Interviewer: What chemical problem does the ribonuclease P protein component from Actinomycetota pose for a binder?

Designer: The site mixes greasy side chains with serines and positively charged arginines, so a partner must cover nonpolar surface while accommodating polar groups. The structures and binding effects discussed here are computed, not measured.

Interviewer: The target sequence is: MPVKPRTRAGSGRTLIGSSDISRVLREGSRRTGRVLVVYAFPSGRTTRAGYASPRSIGGAVARNRVRRLMREAWRAVQGSVREGFDVMIVGRPEVRGASLDEVATDLERLLEEAGVTA

Our starting minibinder, the first parent sequence, is: SAIAFDPGDGRPLSPRQQDQLFAMVAVDQVRNAPRLRNREELIRFVRGYAEATDDPEVRRLLEEMVEQLESGAASVDEIRERLVRVAEEQQR

Folding the sequences together gives this model.
């Protein structure tokens, strides 16, 4: 029996395939937290995450920092993430100035509510 | 003015807001996903973007990029740079 027929190695993978991104936005569940919004779609494939930081968060420096925090928060919770999801993590204006702990706490709760984690 | 897009305000995303979020992820993919340095993967990505967008002018530009990639008239790097510019403009 194949060891990993439906999964690909590696953590922190980003969304690949523009149709996958579009489907998550249009058909995925949406969960709103204090600093994030999480979209999740049951893809049936290796779980992947994409990140967006709208201009309402601030200027380029602030948005880049927020993207790094969201990526780091995803890495911190990936060990408890179930396979089979495409996930998009979007910053709310309130994420400006948030700590890694605040982002990770919000992300973990939203993923649990979406059924992406146990 | 400063209150533009808050994805958490409880309203459904408009087609324009979906395009904006899509474009933000697309830029991140181009910069951080090594597979999009491959010509065939980039063609699939750009074609999918053209099919997904509700903006006919953006769609037209993306279809042109696909043609240039398929014919070899433009390099992968040229198209990646152009794609980032189109996606950044679409976020406005």
């Amino acid at each position: 029996m194949p060891v990993k027929p439906r999964t690909r190695a590696g953590s922190g993978r980003t969304l690949i395939g523009s149709s996958d991104i579009s489907r998550v936005l249009r058909e995925g569940s949406r969960r709103t937290g204090r600093v994030l919004v999480v979209y999740a779609f049951p893809s049936g494939r290796t779980t992947r995450a994409g990140y967006a930081s709208p201009r309402s968060i601030g200027g380029a420096v602030a948005r880049n920092r927020v993207r790094r925090l969201m990526r780091e928060a995803w890495r911190a919770v990936q060990g408890s993430v179930r396979e089979g999801f495409d996930v998009m993590i979007v910053g709310r204006p309130e994420v400006r100035g948030a700590s890694l702990d605040e982002v990770a706490t919000d992300l973990e709760r939203l993923l649990e509510e979406a059924g992406v984690t146990a | 003015s400063a209150i533009a897009f808050d994805p958490g305000d409880g309203r459904p995303l408009s087609p324009r807001q979906q395009d904006q979020l899509f474009a933000m992820v697309a830029v991140d993919q181009v910069r951080n996903a090594p597979r999009l340095r491959n010509r065939e993967e980039l063609i699939r990505f750009v074609r999918g973007y053209a099919e997904a967008t509700d903006d006919p002018e953006v769609r037209r530009l993306l279809e042109e990029m696909v043609e240039q990639l398929e014919s070899g008239a433009a390099s992968v790097d040229e198209i990646r740079e152009r794609l980032v510019r189109v996606a950044e403009e679409q976020q406005r």

What do the binder swaps P7E and F45I do?

Designer: The modelled interface deteriorates sharply. Loop residue Pro7 rested on target Val37 and Val90, and Phe45, in helix 2, on target Ser18. No reliable pose emerges, so neither swap can be singled out.

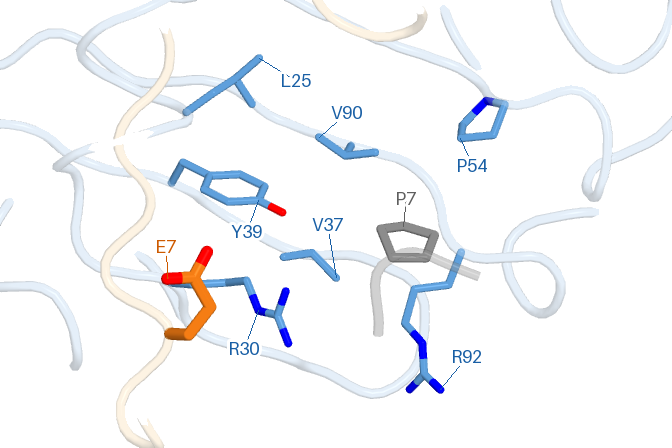
P7E laid onto the earlier pose near target Val37 and Val90, with the old side chain gray, the new orange and target residues blue. Only one of the repeated predictions is pictured each time, with dashes for its possible hydrogen bonds; some don't hold up in repeat predictions, and the text doesn't count them.

Interviewer: And L21Q with D54R?

Designer: The modelled interaction gets stronger, making this the parent sequence. In helix 1, Leu21 lay against target Leu25 and Val90; glutamine only grazes target Leu25 and Tyr39. The new loop arginine sits near target Arg26, an unpromising charge match. However, the binder shifts, and its Asp28 gains contacts with target Ala52 and Ser53, which may explain the benefit.

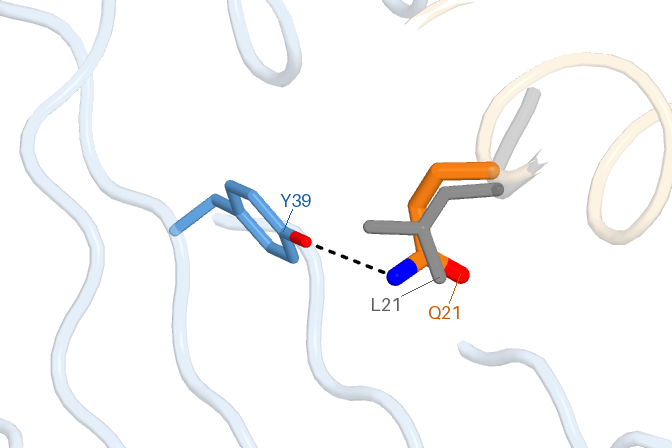
L21Q near target Tyr39, with the old binder laid onto the new pose.

Interviewer: What about D6W and N32D?

Designer: The calculation disfavors them. Loop residue 6 trades a salt bridge with target Arg30 for packing on target Val37 and Val90. Binder residue 32 touches target Arg67 either way, so the aspartate gains no salt bridge.

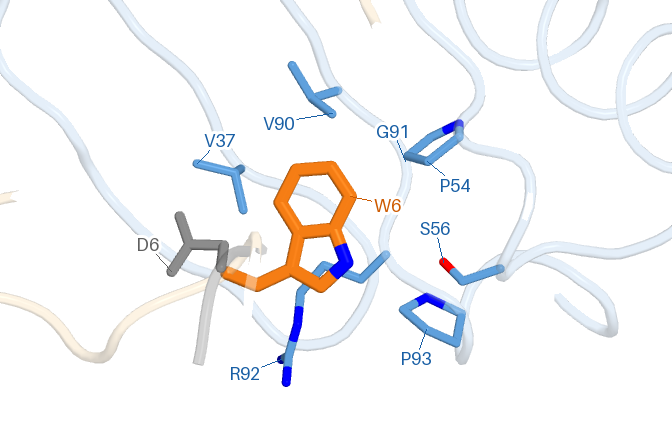
D6W near target Val37 and Val90.

Interviewer: Suppose we make D28Y and A52L.

Designer: That variant is strongly disfavored, with no dependable pose. Binder Asp28, in helix 1, hydrogen-bonded to target Ser53 and paired with target Arg67, a charge pairing tyrosine cannot reproduce. Leucine also adds bulk where binder Ala52 skimmed target Ser22 and Arg26.

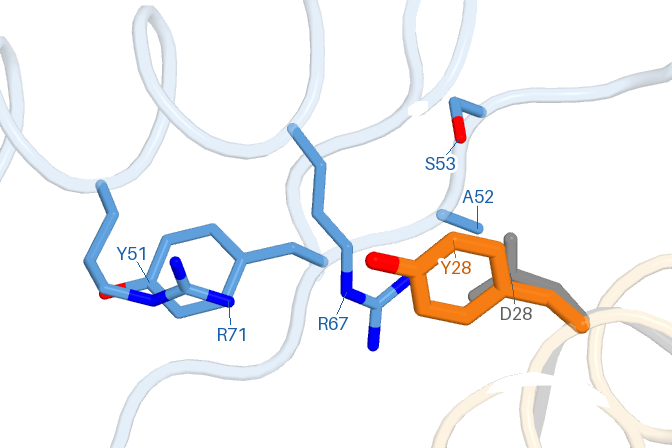
D28Y laid onto the earlier pose near target Ser53 and Arg67.

Interviewer: How do G48N and A52Q fare?

Designer: The modelled interface deteriorates badly, and placement becomes uncertain. These small helix 2 residues brushed target Ser18, Ser19, Ser22 and Arg26. Larger ones may crowd that face.

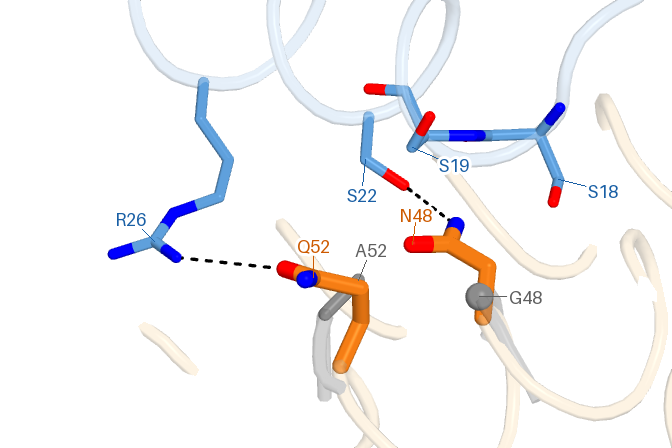
G48N and A52Q near target Ser18, Ser19, Ser22 and Arg26.

Interviewer: Consider D6T with R31Q.

Designer: The modelled interface improves, and both join the parent sequence. Binder Asp6 gives up its salt bridge, and neither new residue holds a steady contact. But binder Arg31, in helix 1, sat near target Arg55 and Arg63, so neutral glutamine plausibly relieves repulsion.

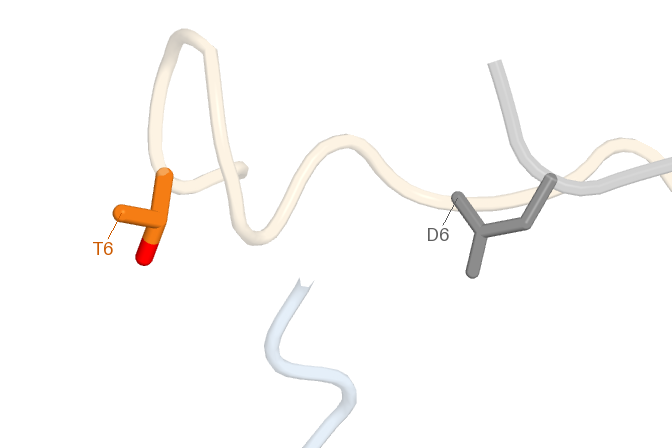
D6T, with the old binder laid onto the new pose.

Interviewer: What happens with I3A, A26V and Q29M?

Designer: The calculation favors this variant, and all three carry forward. Binder positions 3 and 26 make no lasting contact before or after. In helix 1, Gln29 only brushed the target, whereas methionine packs against target Ile16 and Ile21. That nonpolar match is a likely contributor, though it isn't isolated.

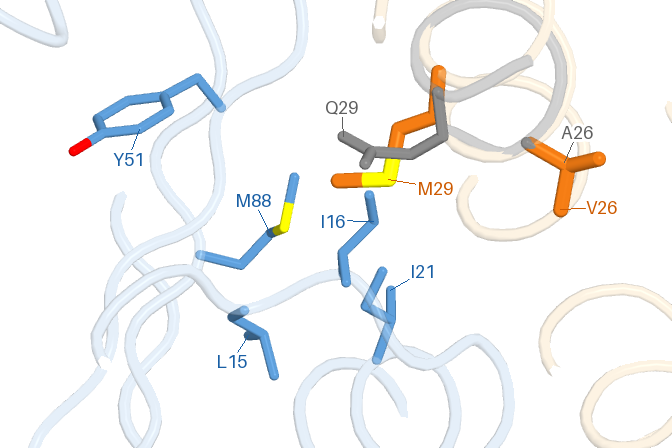
Q29M and A26V, with target Leu15, Ile16 and Ile21.

Interviewer: And L13M, E51K and R54N?

Designer: The modelled interaction gets much weaker. Loop residue Leu13 nestled against target Arg30 and Tyr39; methionine makes only glancing contacts. Binder position 51 loses its light touch on target Ser19, and position 54 its packing on target Arg26.

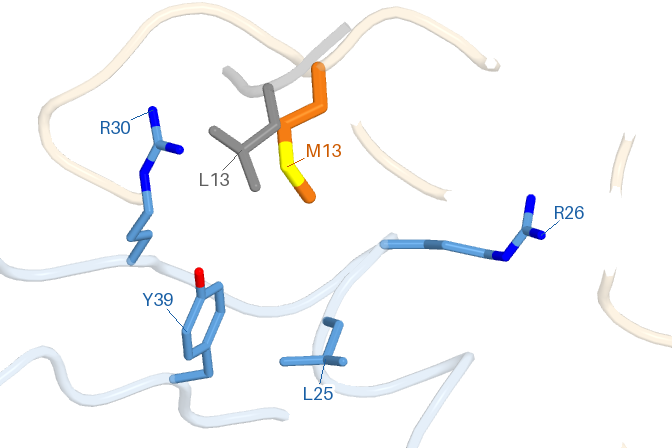
L13M near target Arg30 and Tyr39.

Interviewer: What of L13N, A33E and R35W?

Designer: They are disfavored by the calculation, despite attractive loop contacts. Binder Asn13 hydrogen-bonds to target Arg30 and Tyr39, and Glu33 pairs with target Arg71. Binder Trp35 packs on target Arg8 and Ile16 but loses arginine's hydrogen bond to target Ser11. Perhaps the new polar bonds don't repay the loss of leucine's packing.

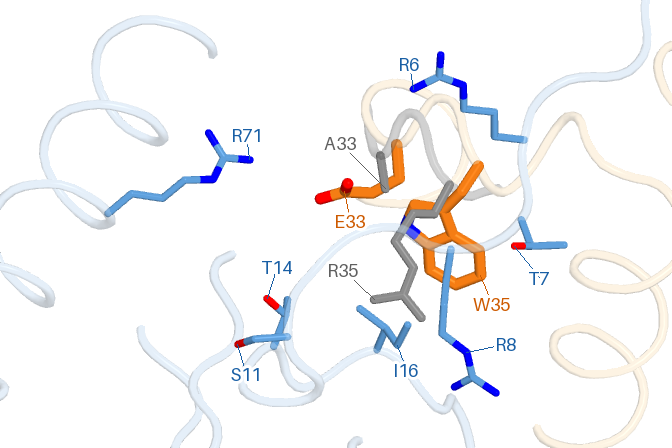
R35W and A33E near target Arg8, Ile16 and Arg71.

Interviewer: Take G8S with F45E.

Designer: The modelled interface deteriorates greatly, leaving no trustworthy pose. Loop residue Gly8 just reached target Arg30 and Arg31. Binder Phe45 covered target Ile16 and Ser18, and both variants replacing it fare poorly, suggesting the ring matters.

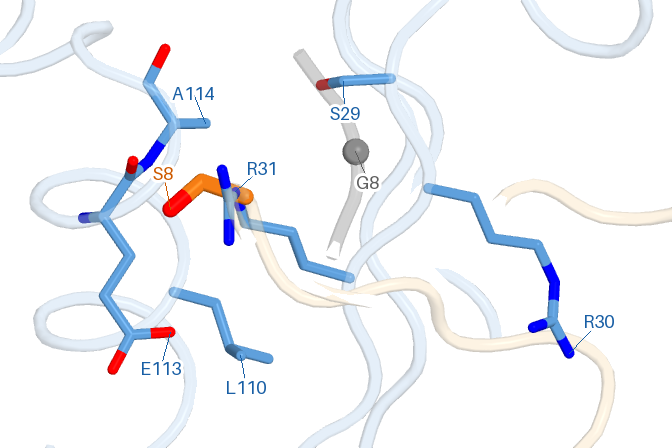
G8S laid onto the earlier pose near target Arg30 and Arg31.

Interviewer: How about F22Y and D28L?

Designer: The calculation strongly disfavors the pair and cannot place the binder confidently. Phe22, in helix 1, fitted against target Ser18, Ile21, Ser22 and Leu25, where an added hydroxyl may lack room. Leucine also removes the charge binder Asp28 offered target Arg67.

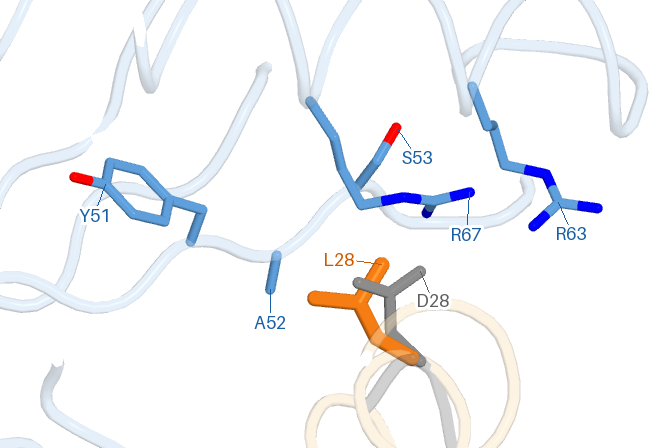
D28L laid onto the earlier pose near target Ser53 and Arg67.

Interviewer: And L36Q with E51F?

Designer: The modelled interaction is far weaker. Loop residue Leu36 leaned on target Ile16, and binder Glu51 grazed target Ser19; neither replacement keeps a steady contact. Uncovering that isoleucine could be costly.

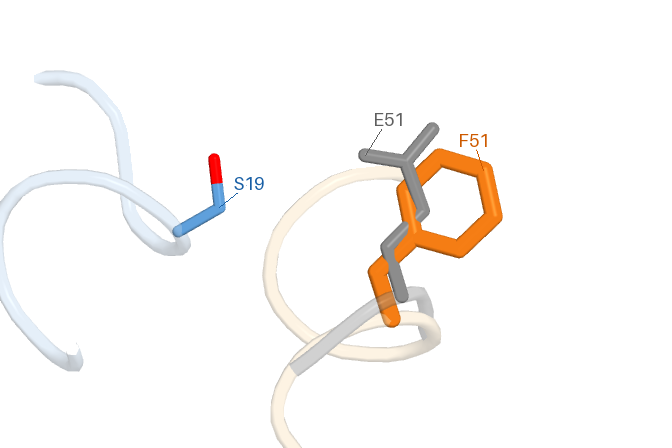
E51F near target Ser19.

Interviewer: What comes of Q18D and D19K?

Designer: The modelled interface deteriorates. Both helix 1 residues held target Arg26, Gln18 by a hydrogen bond to its backbone and Asp19 by a salt bridge. Both links vanish, as might be expected from shortening one side chain and reversing the other's charge.

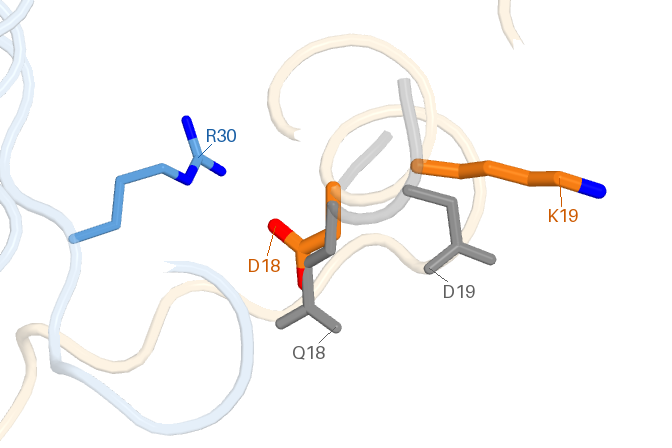
Q18D and D19K with target Arg30, the old binder laid onto the new pose.

Interviewer: Consider F5R, F22V and V25D.

Designer: This variant is heavily disfavored and has no convincing pose. Binder Phe5 had no steady contact, but Val25, in helix 1, sat against target Ile21, Ala52 and Met88. Putting a charge there while shrinking binder Phe22 probably disrupts the nonpolar center.

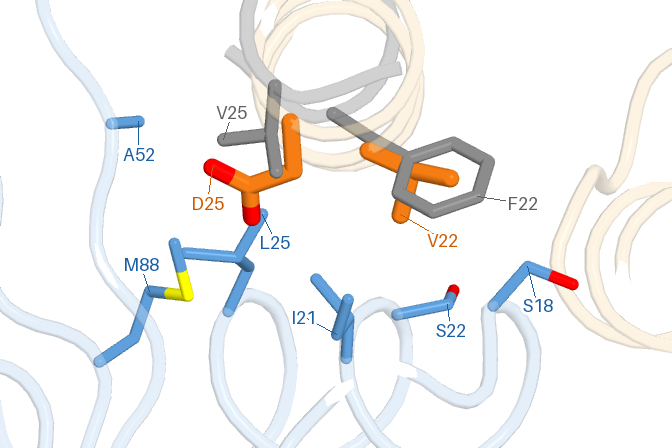
V25D and F22V laid onto the earlier pose near target Ile21, Leu25 and Met88.

Interviewer: What about T6D, V25G and A33G?

Designer: The modelled interaction weakens drastically, and the pose is unresolved. Binder Thr6 grazed target Glu113, which might repel aspartate, and binder Ala33 brushed target Ile16. Glycine at 25 removes valine's packing and may loosen the helix.

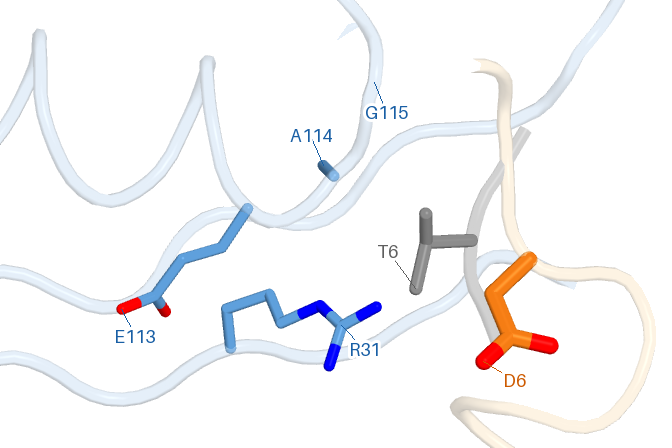
T6D near target Arg31 and Glu113.

Interviewer: And V25A with D28S?

Designer: The modelled interaction gets weaker. Alanine hardly reaches the target residues that valine packed against. Serine keeps the hydrogen bond to the backbone of target Ser53 but loses the salt bridge to target Arg67.

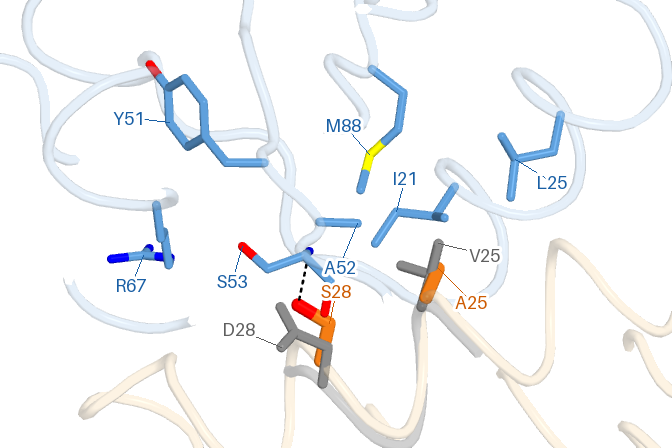
D28S and V25A near target Ile21, Ser53, Arg67 and Met88.

Interviewer: How does L13Y with V25A compare?

Designer: The modelled interface deteriorates severely. Binder Tyr13 hydrogen-bonds to target Arg30 but no longer packs on target Tyr39, and alanine again makes only faint contact with target Ile21 and Met88.

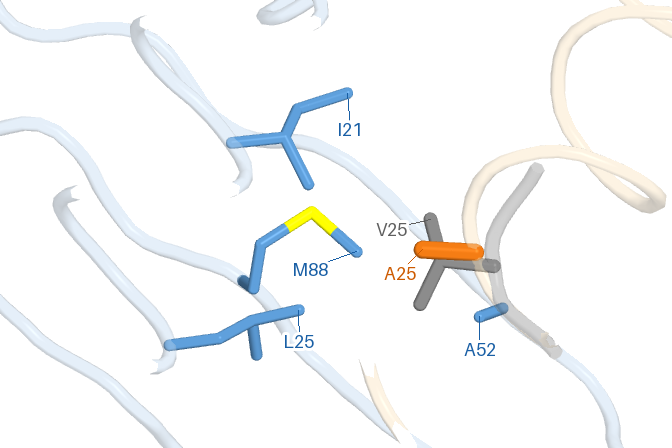
V25A near target Ile21, Leu25 and Met88.

Interviewer: Which design comes out best?

Designer: The one carrying I3A, D6T, L21Q, A26V, Q29M, R31Q and D54R. Its predicted interface is confident and far better than the start's.

Its sequence is: SAAAFTPGDGRPLSPRQQDQQFAMVVVDMVQNAPRLRNREELIRFVRGYAEATRDPEVRRLLEEMVEQLESGAASVDEIRERLVRVAEEQQR

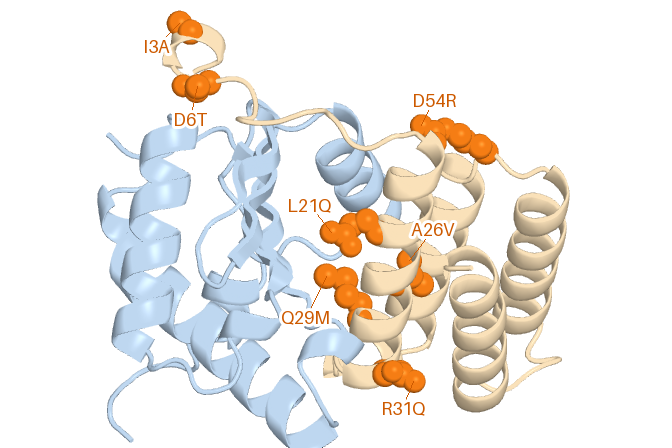
The final complex, with the target pale blue, the binder pale orange and changed side chains as orange spheres.

Interviewer: What does this target want from a binder?

Designer: Swaps always came in groups, so individual preferences are inferred. The predictions favor a nonpolar center, with binder Phe22, Val25 and Met29 around target Ile21, and binder Leu36 and Phe45 on target Ile16. They also favor leucine at 13, against target Arg30 and Tyr39.

Around that center, they favor well-placed polar partners: binder Asp28 for target Ser53 and Arg67, and binder Gln18 and Asp19 for target Arg26. They suggest avoiding positive charge at binder position 31, bulk at 48 and 52, a smaller or charged residue at 25, and trading snug packing for extra hydrogen bonds.